# Mutating a minibinder against YdaF

The target is the putative ribosomal N-acetyltransferase YdaF.

Target sequence: MHQLLELETTRFTLRKIEDRDLETLHSYWSDEAVTKYMNATFKSMEQTRQMVDILNILPEIGEGRRWVIVEKANGVVVGSCGYHNLKVEHRRAEVGFELGREHWGRGIMQEVMHRIIRHCFEDLNLNRIEAFVTAGNHRSLKALEKLGFKQEGVLRKYEFIRTDFHDQVILSLLRSDWGNNCCWNFQ

Starting binder sequence: MTVEELEREVDLFIRAVDKAEEDPDFNRQWWFYYSAWILLKILEFVRDPSVSEEDKERLRRKAESLRKYYPVFGEEFEEQLEKIFQ

A model of the two together, with the target as the first chain:
């Protein structure tokens, strides 16, 4: 459904990245605490603009979509999230997210990623959602496991980050896990 | 978008990716997405019957310069780019 340009949760609106978001996103993407386990820390506004342009291209090439996460109560952009590497013929995609450091510990990622996952399974009719997490990023690993993702393995020394090679943990969530998750039926 | 605008986008892409490759934090997959968008736009023009054969040939010549990225982006990029010359 090409209509789902915006998504909603209780506390947040997920919308397209716009030029007005660049300074806020740059403050997050240049923060070494936020980017510790990401492939890059951005050093200039030009790098941030290039990434935003690439992220906004994803829907046009059928590879994904990235949203900014906007808190309804105050209009603050708290991070970004979405999916990419969409393989329609295999009904799978990869998800990714980050939050500004001051927004951690508020249950935001659980709330927002639950909505993204629902969109992937219900609107995009996917069968498999993947995530790749640098080993040692325990916050992201715990967040994904709480959402029902299962670790499938470790890709040894898979990615060169800054000055060293790092293991990547691959996790997945299946449509059948989502639809038949008895653990989520307890309120 | 005009042919001239698309030619400028290709030139901007080449400059941007060549500069980005100098960065040790170069992320090939994100630049592959940008390349896929460039190739999609070129292919749309080349296959559009309302676009002149002269303009299609201009775009094919511009696309020749993208072949240098075969070792950068790999097989999927090669397959997409070679469609432009078919």
């Amino acid at each position: 459904m090409h209509q789902l340009l915006e998504l909603e949760t209780t506390r947040f609106t997920l919308r397209k990245i716009e030029d007005r978001d660049l300074e806020t996103l740059h403050s997050y993407w240049s923060d070494e605490a936020v980017t510790k386990y990401m492939n890059a820390t951005f050093k200039s506004m030009e790098q941030t603009r290039q990434m935003v342009d690439i992220l906004n291209i994803l829907p046009e090439i059928g590879e994904g979509r990235r949203w900014v996460i906007v808190e309804k109560a105050n209009g603050v952009v708290v991070g970004s999230c979405g999916y990419h590497n969409l393989k329609v013929e295999h009904r799978r995609a990869e998800v990714g997210f980050e939050l500004g450091r001051e927004h951690w510990g508020r249950g935001i990622m659980q709330e927002v990623m639950h909505r993204i996952i629902r969109h992937c399974f219900e609107d995009l009719n996917l069968n498999r959602i993947e995530a790749f997490v640098t080993a040692g990023n325990h916050r992201s690993l715990k967040a994904l496991e709480k959402l029902g993702f299962k670790q499938e393995g470790v890709l040894r020394k898979y990615e060169f980050i800054r000055t060293d090679f790092h293991d990547q943990v691959i996790l997945s969530l299946l449509r059948s896990d989502w639809g038949n998750n008895c653990c989520w039926n307890f309120q | 978008m005009t042919v001239e605008e698309l030619e400028r986008e290709v030139d901007l892409f080449i400059r941007a990716v060549d500069k980005a490759e100098e960065d040790p934090d170069f992320n090939r997959q994100w630049w592959f997405y940008y390349s896929a968008w460039i190739l999609l736009k070129i292919l749309e023009f080349v296959r559009d019957p309302s676009v002149s054969e002269e303009d299609k040939e201009r775009l094919r010549r511009k696309a020749e310069s993208l072949r240098k990225y075969y070792p950068v982006f790999g097989e999927e990029f090669e397959e997409q780019l070679e469609k432009i010359f078919q």

Every structure and binding outcome here is computed, and none has been measured.

1. Is p.Trp37Ile in the binder beneficial, detrimental or neutral? Strongly detrimental to predicted binding, compared with the reference (the best design so far, here the starting one). Binder Trp37, on helix 2, lies against target Ile57, Glu60 and Ile61 and hydrogen-bonds to Glu60. The variant cannot be placed reliably on the target, perhaps because isoleucine is too small to cover that patch.

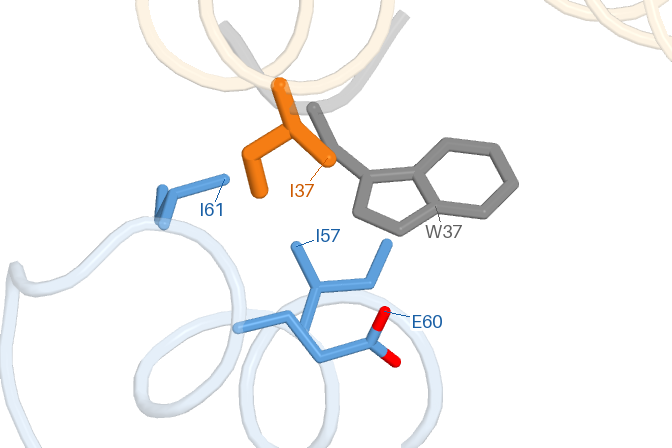
Binder p.Trp37Ile, overlaid on the reference pose, with the old side chain gray, the new one orange, and target Ile57, Glu60 and Ile61 blue. Only one of the repeated predictions is pictured each time, with dashes for its possible hydrogen bonds; the text counts only contacts that most of the models share.

2. Do p.Trp30His and p.Tyr33Leu improve the fit to the target? No, predicted binding worsens sharply. In the reference's helix 2, Trp30 meets target Met51, Ile54, Leu55 and His84, while Tyr33 meets target Ile54, Leu58, Ile61, Glu63 and His84 and hydrogen-bonds to the Asn85 backbone. No dependable complex emerges, probably because the smaller replacements bury less hydrophobic surface.

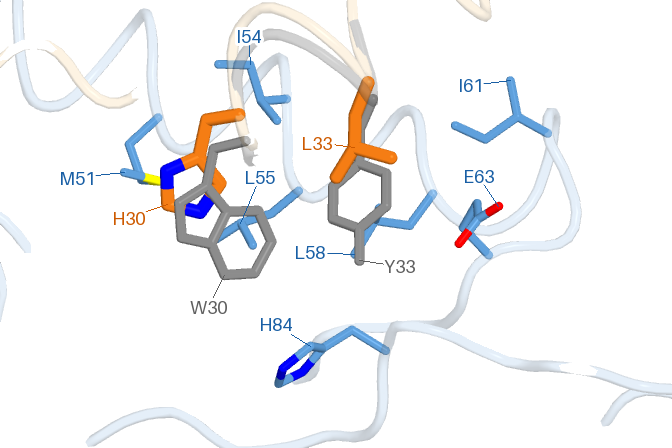
Binder p.Trp30His and p.Tyr33Leu with target Met51, Ile54, Leu55, Leu58, Ile61, Glu63 and His84.

3. Do p.Asn27Ser and p.Gln29Leu strengthen the binder's hold? No, modelled binding gets much weaker, and the binder's placement becomes uncertain. Its loop residue Asn27 only grazes target Asn39, and its Gln29, on helix 2, has no consistent partner, so the contacts don't explain this loss.

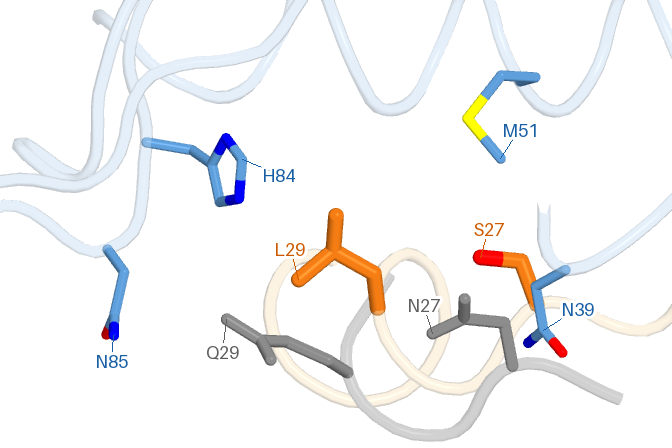
Binder p.Asn27Ser and p.Gln29Leu, overlaid on the reference pose, with target Asn39, Met51, His84 and Asn85.

4. What do p.Asp25Tyr, p.Ala36Val and p.Trp37Arg do to binding? They are predicted to weaken it greatly, leaving no well-defined complex. In the reference, Asp25 rests on target Ala40 and Ala36 on target Ile61. Putting charged arginine where binder Trp37 covers target Ile57 and Ile61 is a plausible cause, though this step cannot separate the three mutations.

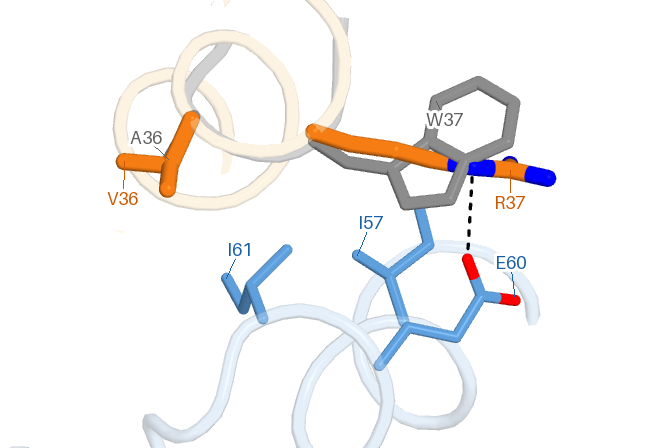
Binder p.Trp37Arg and p.Ala36Val with target Ile57, Glu60 and Ile61.

5. Are p.Ala16Asn and p.Tyr33Val beneficial, detrimental or neutral? Highly detrimental in the prediction, with no trustworthy bound arrangement. Binder Ala16, on helix 1, merely brushes target Gln50. The likelier problem is the loss of binder Tyr33, since valine offers neither its broad ring nor its hydroxyl.

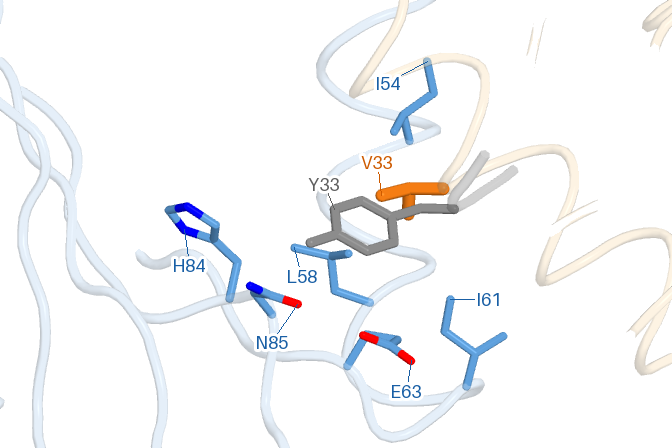
Binder p.Tyr33Val with target Ile54, Leu58, Ile61, Glu63, His84 and Asn85.

6. Does p.Leu12Tyr improve complementarity at the interface? Yes, predicted binding improves. Binder Leu12, on helix 1, makes no lasting contact, whereas Tyr12 hydrogen-bonds to target Gln50. A longer side chain with a polar tip appears to suit this polar part of the target helix. The variant becomes the reference.

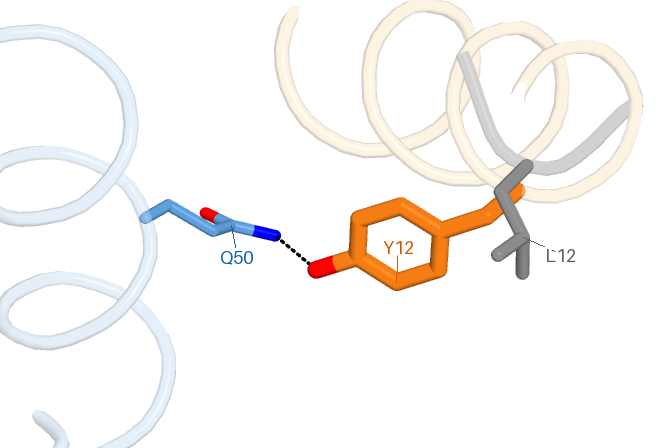
Binder p.Leu12Tyr with target Gln50.

7. Do p.Asn27Gln, p.Ser35Ala and p.Trp37Tyr tighten the binder's grip? Yes, they strengthen computed binding. Binder Tyr37 still covers target Ile57, Glu60 and Ile61 but lacks tryptophan's hydrogen bond, suggesting that the aromatic ring matters more than that bond. Binder Gln27 skims target Ala40 as well as Asn39, and binder position 35 still has no regular contact. No single mutation can take the credit, and all three join the reference.

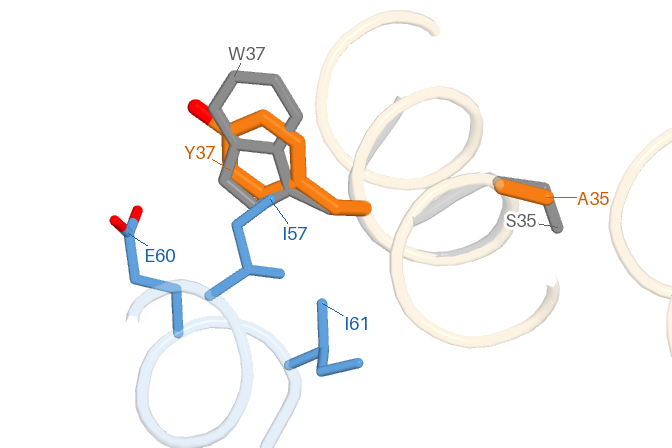
Binder p.Trp37Tyr and p.Ser35Ala with target Ile57, Glu60 and Ile61.

8. What do p.Tyr12Thr, p.Lys19Asn and p.Tyr34Leu do to binding? They weaken it severely in the prediction. The binder loses Tyr12's hydrogen bond to target Gln50 and Lys19's salt bridge to target Glu46, and its Leu34 hardly reaches target Ile54 and Ile57, which Tyr34 covers. Binder Trp31 also leaves Ile54. Binder Tyr33 gains contact with target Ile54 and His84, apparently too little to compensate.

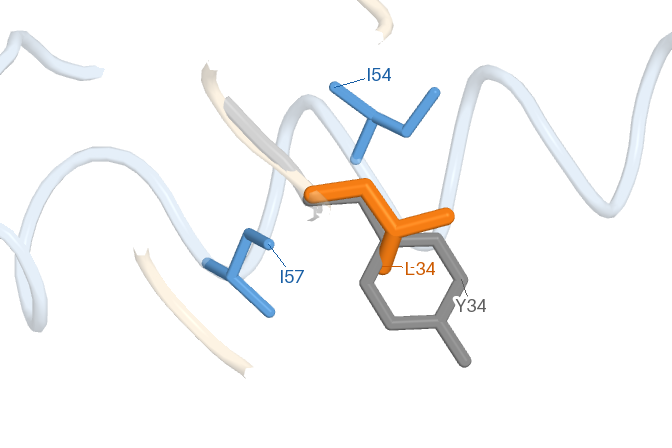
Binder p.Tyr34Leu with target Ile54 and Ile57.

9. Are p.Glu9Ala and p.Ala36Arg beneficial, detrimental or neutral? Beneficial to predicted binding. Binder Ala36 by now only grazes target Ile61, whereas Arg36 lies against target Glu63 and forms a salt bridge with it. Binder Tyr12 also settles onto target Gln50 and Asp53, hydrogen-bonding to the latter. Binder position 9 has no stable contact either way, so the charge pair is the more obvious explanation, though it is not tested alone. Both mutations are carried forward.

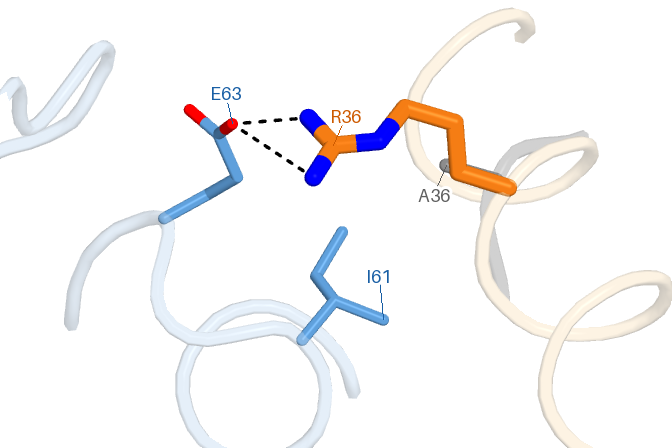
Binder p.Ala36Arg with target Ile61 and Glu63.

10. Does p.Trp30Val improve the fit? No, modelled binding worsens. Binder Val30 keeps target Met51 and Ile54 but no longer reaches Leu55 or His84, and the neighbouring binder loop loses its contacts with target Ala40 and Met51. Binder Tyr33 picks up target Ile54 and a hydrogen bond to Asn85, yet the site seems to need tryptophan's bulk as well as its hydrophobicity. Trp30 stays.

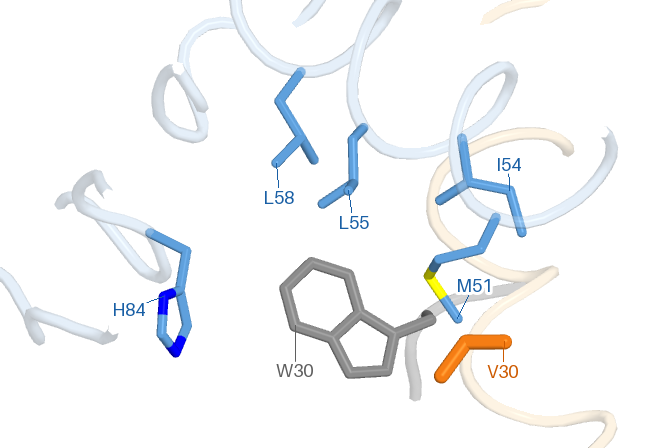
Binder p.Trp30Val with target Met51, Ile54, Leu55, Leu58 and His84.

11. Do p.Asp25Gln and p.Tyr34Trp strengthen the hold on the target? No, predicted binding gets weaker. Binder Gln25 still rests on target Ala40, and binder Trp34 adds target Gln50 to Ile54 and Ile57. However, binder Tyr12 trades its packing and its bond to target Asp53 for a hydrogen bond to Gln50. The larger ring may crowd Tyr12, although either mutation could be responsible. Neither is kept.

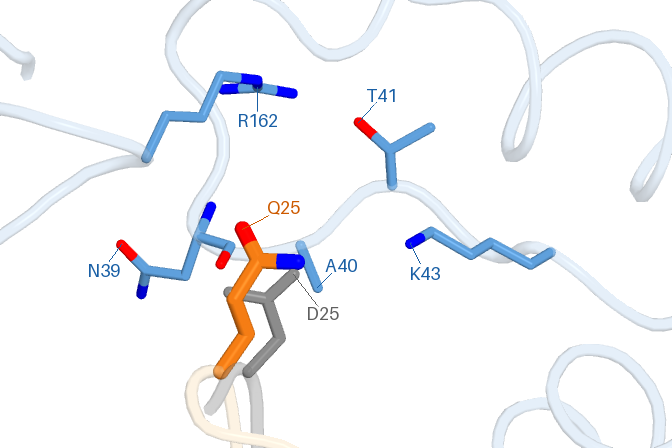
Binder p.Asp25Gln with target Asn39, Ala40, Thr41, Lys43 and Arg162.

12. What happens to binding with p.Asp23Ala, p.Tyr34Trp and p.Leu40Tyr? It is predicted to fall steeply. Binder Trp34 again reaches target Gln50, but binder Ala23 cannot make aspartate's hydrogen bond to target Gln47, and binder Tyr40 loses leucine's faint contact with target Glu60 and Ile61. The missing hydrogen bond may contribute, but the effects are entangled.

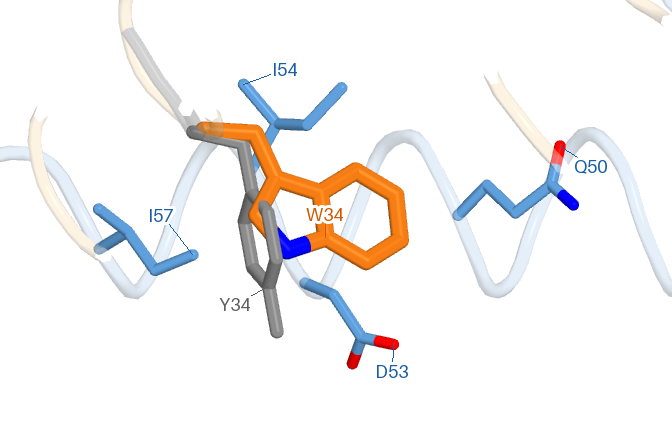
Binder p.Tyr34Trp with target Gln50, Asp53, Ile54 and Ile57.

13. Are p.Lys19Glu and p.Arg36Lys beneficial, detrimental or neutral? Roughly neutral for computed binding. Binder Lys36 preserves the salt bridge to target Glu63, though it sits near the likewise positive target Lys87. Binder Glu19 loses the bridge to target Glu46, which suggests that pair is dispensable, unless the mutations offset each other. The reference is unchanged.

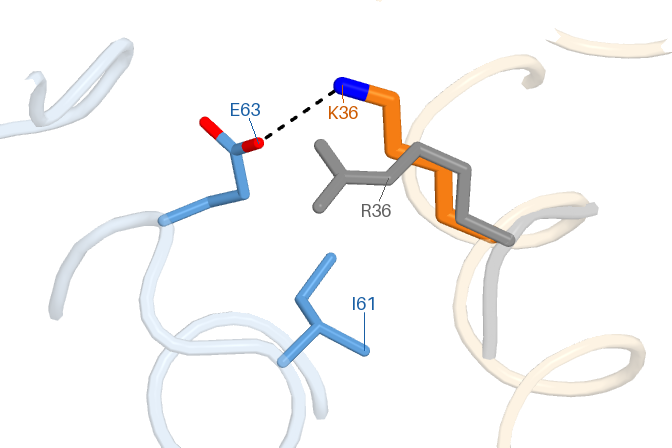
Binder p.Arg36Lys with target Ile61 and Glu63.

14. Does p.Tyr12Glu improve complementarity? No, predicted binding worsens. Binder Tyr12 leans on target Gln50 and Asp53 and hydrogen-bonds to Asp53, while Glu12 finds no consistent partner. Glutamate has no ring to pack with and may be repelled by the aspartate. Tyr12 remains.

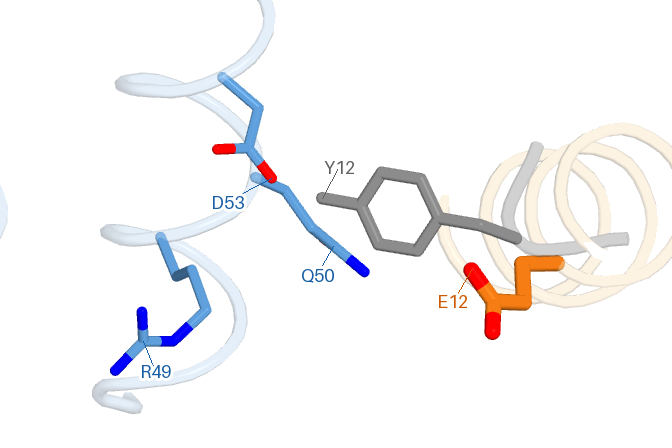
Binder p.Tyr12Glu with target Arg49, Gln50 and Asp53.

15. Do p.Tyr33Glu and p.Tyr34Asn strengthen the binder's hold? No, modelled binding gets far weaker, and no reliable placement is found. In the reference, Tyr33 covers target Leu58, Ile61 and Glu63, and Tyr34 covers target Ile54 and Ile57. Smaller polar side chains probably suit this largely hydrophobic strip poorly, and glutamate may also repel Glu63.

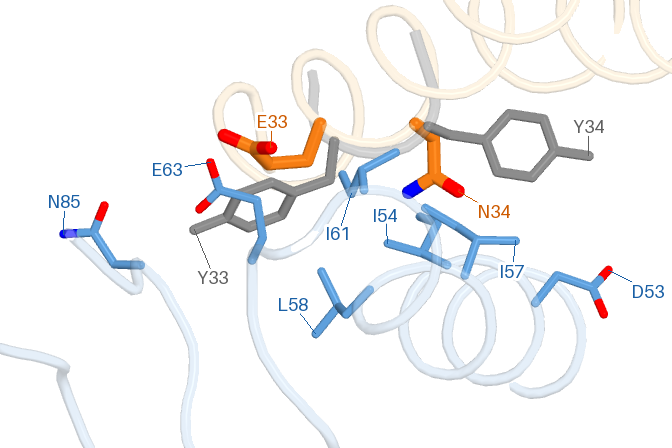
Binder p.Tyr33Glu and p.Tyr34Asn, overlaid on the reference pose, with target residues including Ile54, Ile57, Leu58, Ile61 and Glu63.

16. What do p.Tyr12Leu and p.Ala16His do to binding? They are expected to weaken it greatly. Binder His16 gains a hydrogen bond to target Gln50, but binder Leu12 only brushes that residue and loses target Asp53. Binder Lys19 and Trp31 also lose target Glu46 and Gln50, respectively. The missing tyrosine, crowding by histidine, or both could be responsible. The reference stands.

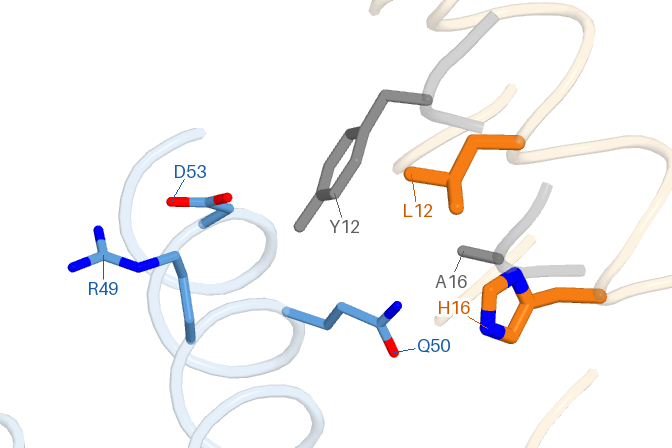
Binder p.Tyr12Leu and p.Ala16His with target Arg49, Gln50 and Asp53.

The best design is the one from step 9, predicted to bind far better than the start. It carries p.Glu9Ala, p.Leu12Tyr, p.Asn27Gln, p.Ser35Ala, p.Ala36Arg and p.Trp37Tyr.

Final binder sequence: MTVEELERAVDYFIRAVDKAEEDPDFQRQWWFYYARYILLKILEFVRDPSVSEEDKERLRRKAESLRKYYPVFGEEFEEQLEKIFQ

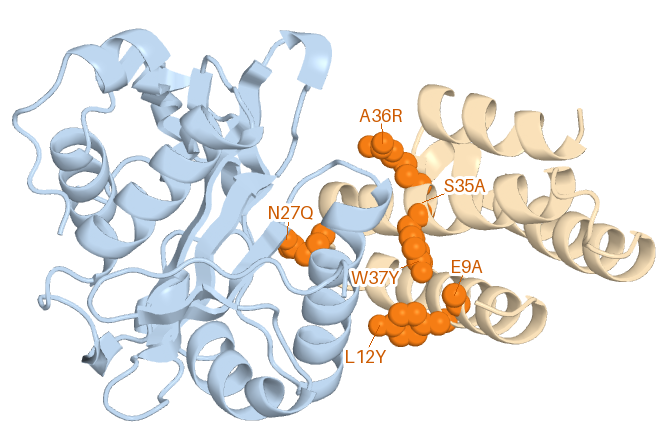
The final complex, with the target pale blue, the binder pale orange, and side chains that differ from the start as orange spheres.

Against YdaF, the predictions favor an aromatic face on binder helix 2, laid over the hydrophobic strip of target Met51, Ile54, Leu55, Ile57, Leu58 and Ile61. Binder Trp30, Tyr33, Tyr34 and Tyr37 carry this interface, with Trp31 alongside, and position 37 accepts either tyrosine or tryptophan.

Around that core, they favor matched polar partners: tyrosine at binder position 12 for target Gln50 and Asp53, and a positive side chain at binder position 36 for target Glu63. The modelled complex also pairs binder Asp23 with target Gln47, and binder Lys19 and Lys41 with target Glu46 and Glu60, though none of these is tested alone.

The predictions argue against replacing the core rings with smaller or charged side chains, and against an acid at binder position 12. Tryptophan at binder position 34 and the pairing of Ser27 with Leu29 also deserve caution, since they appear only in variants with weaker predicted binding.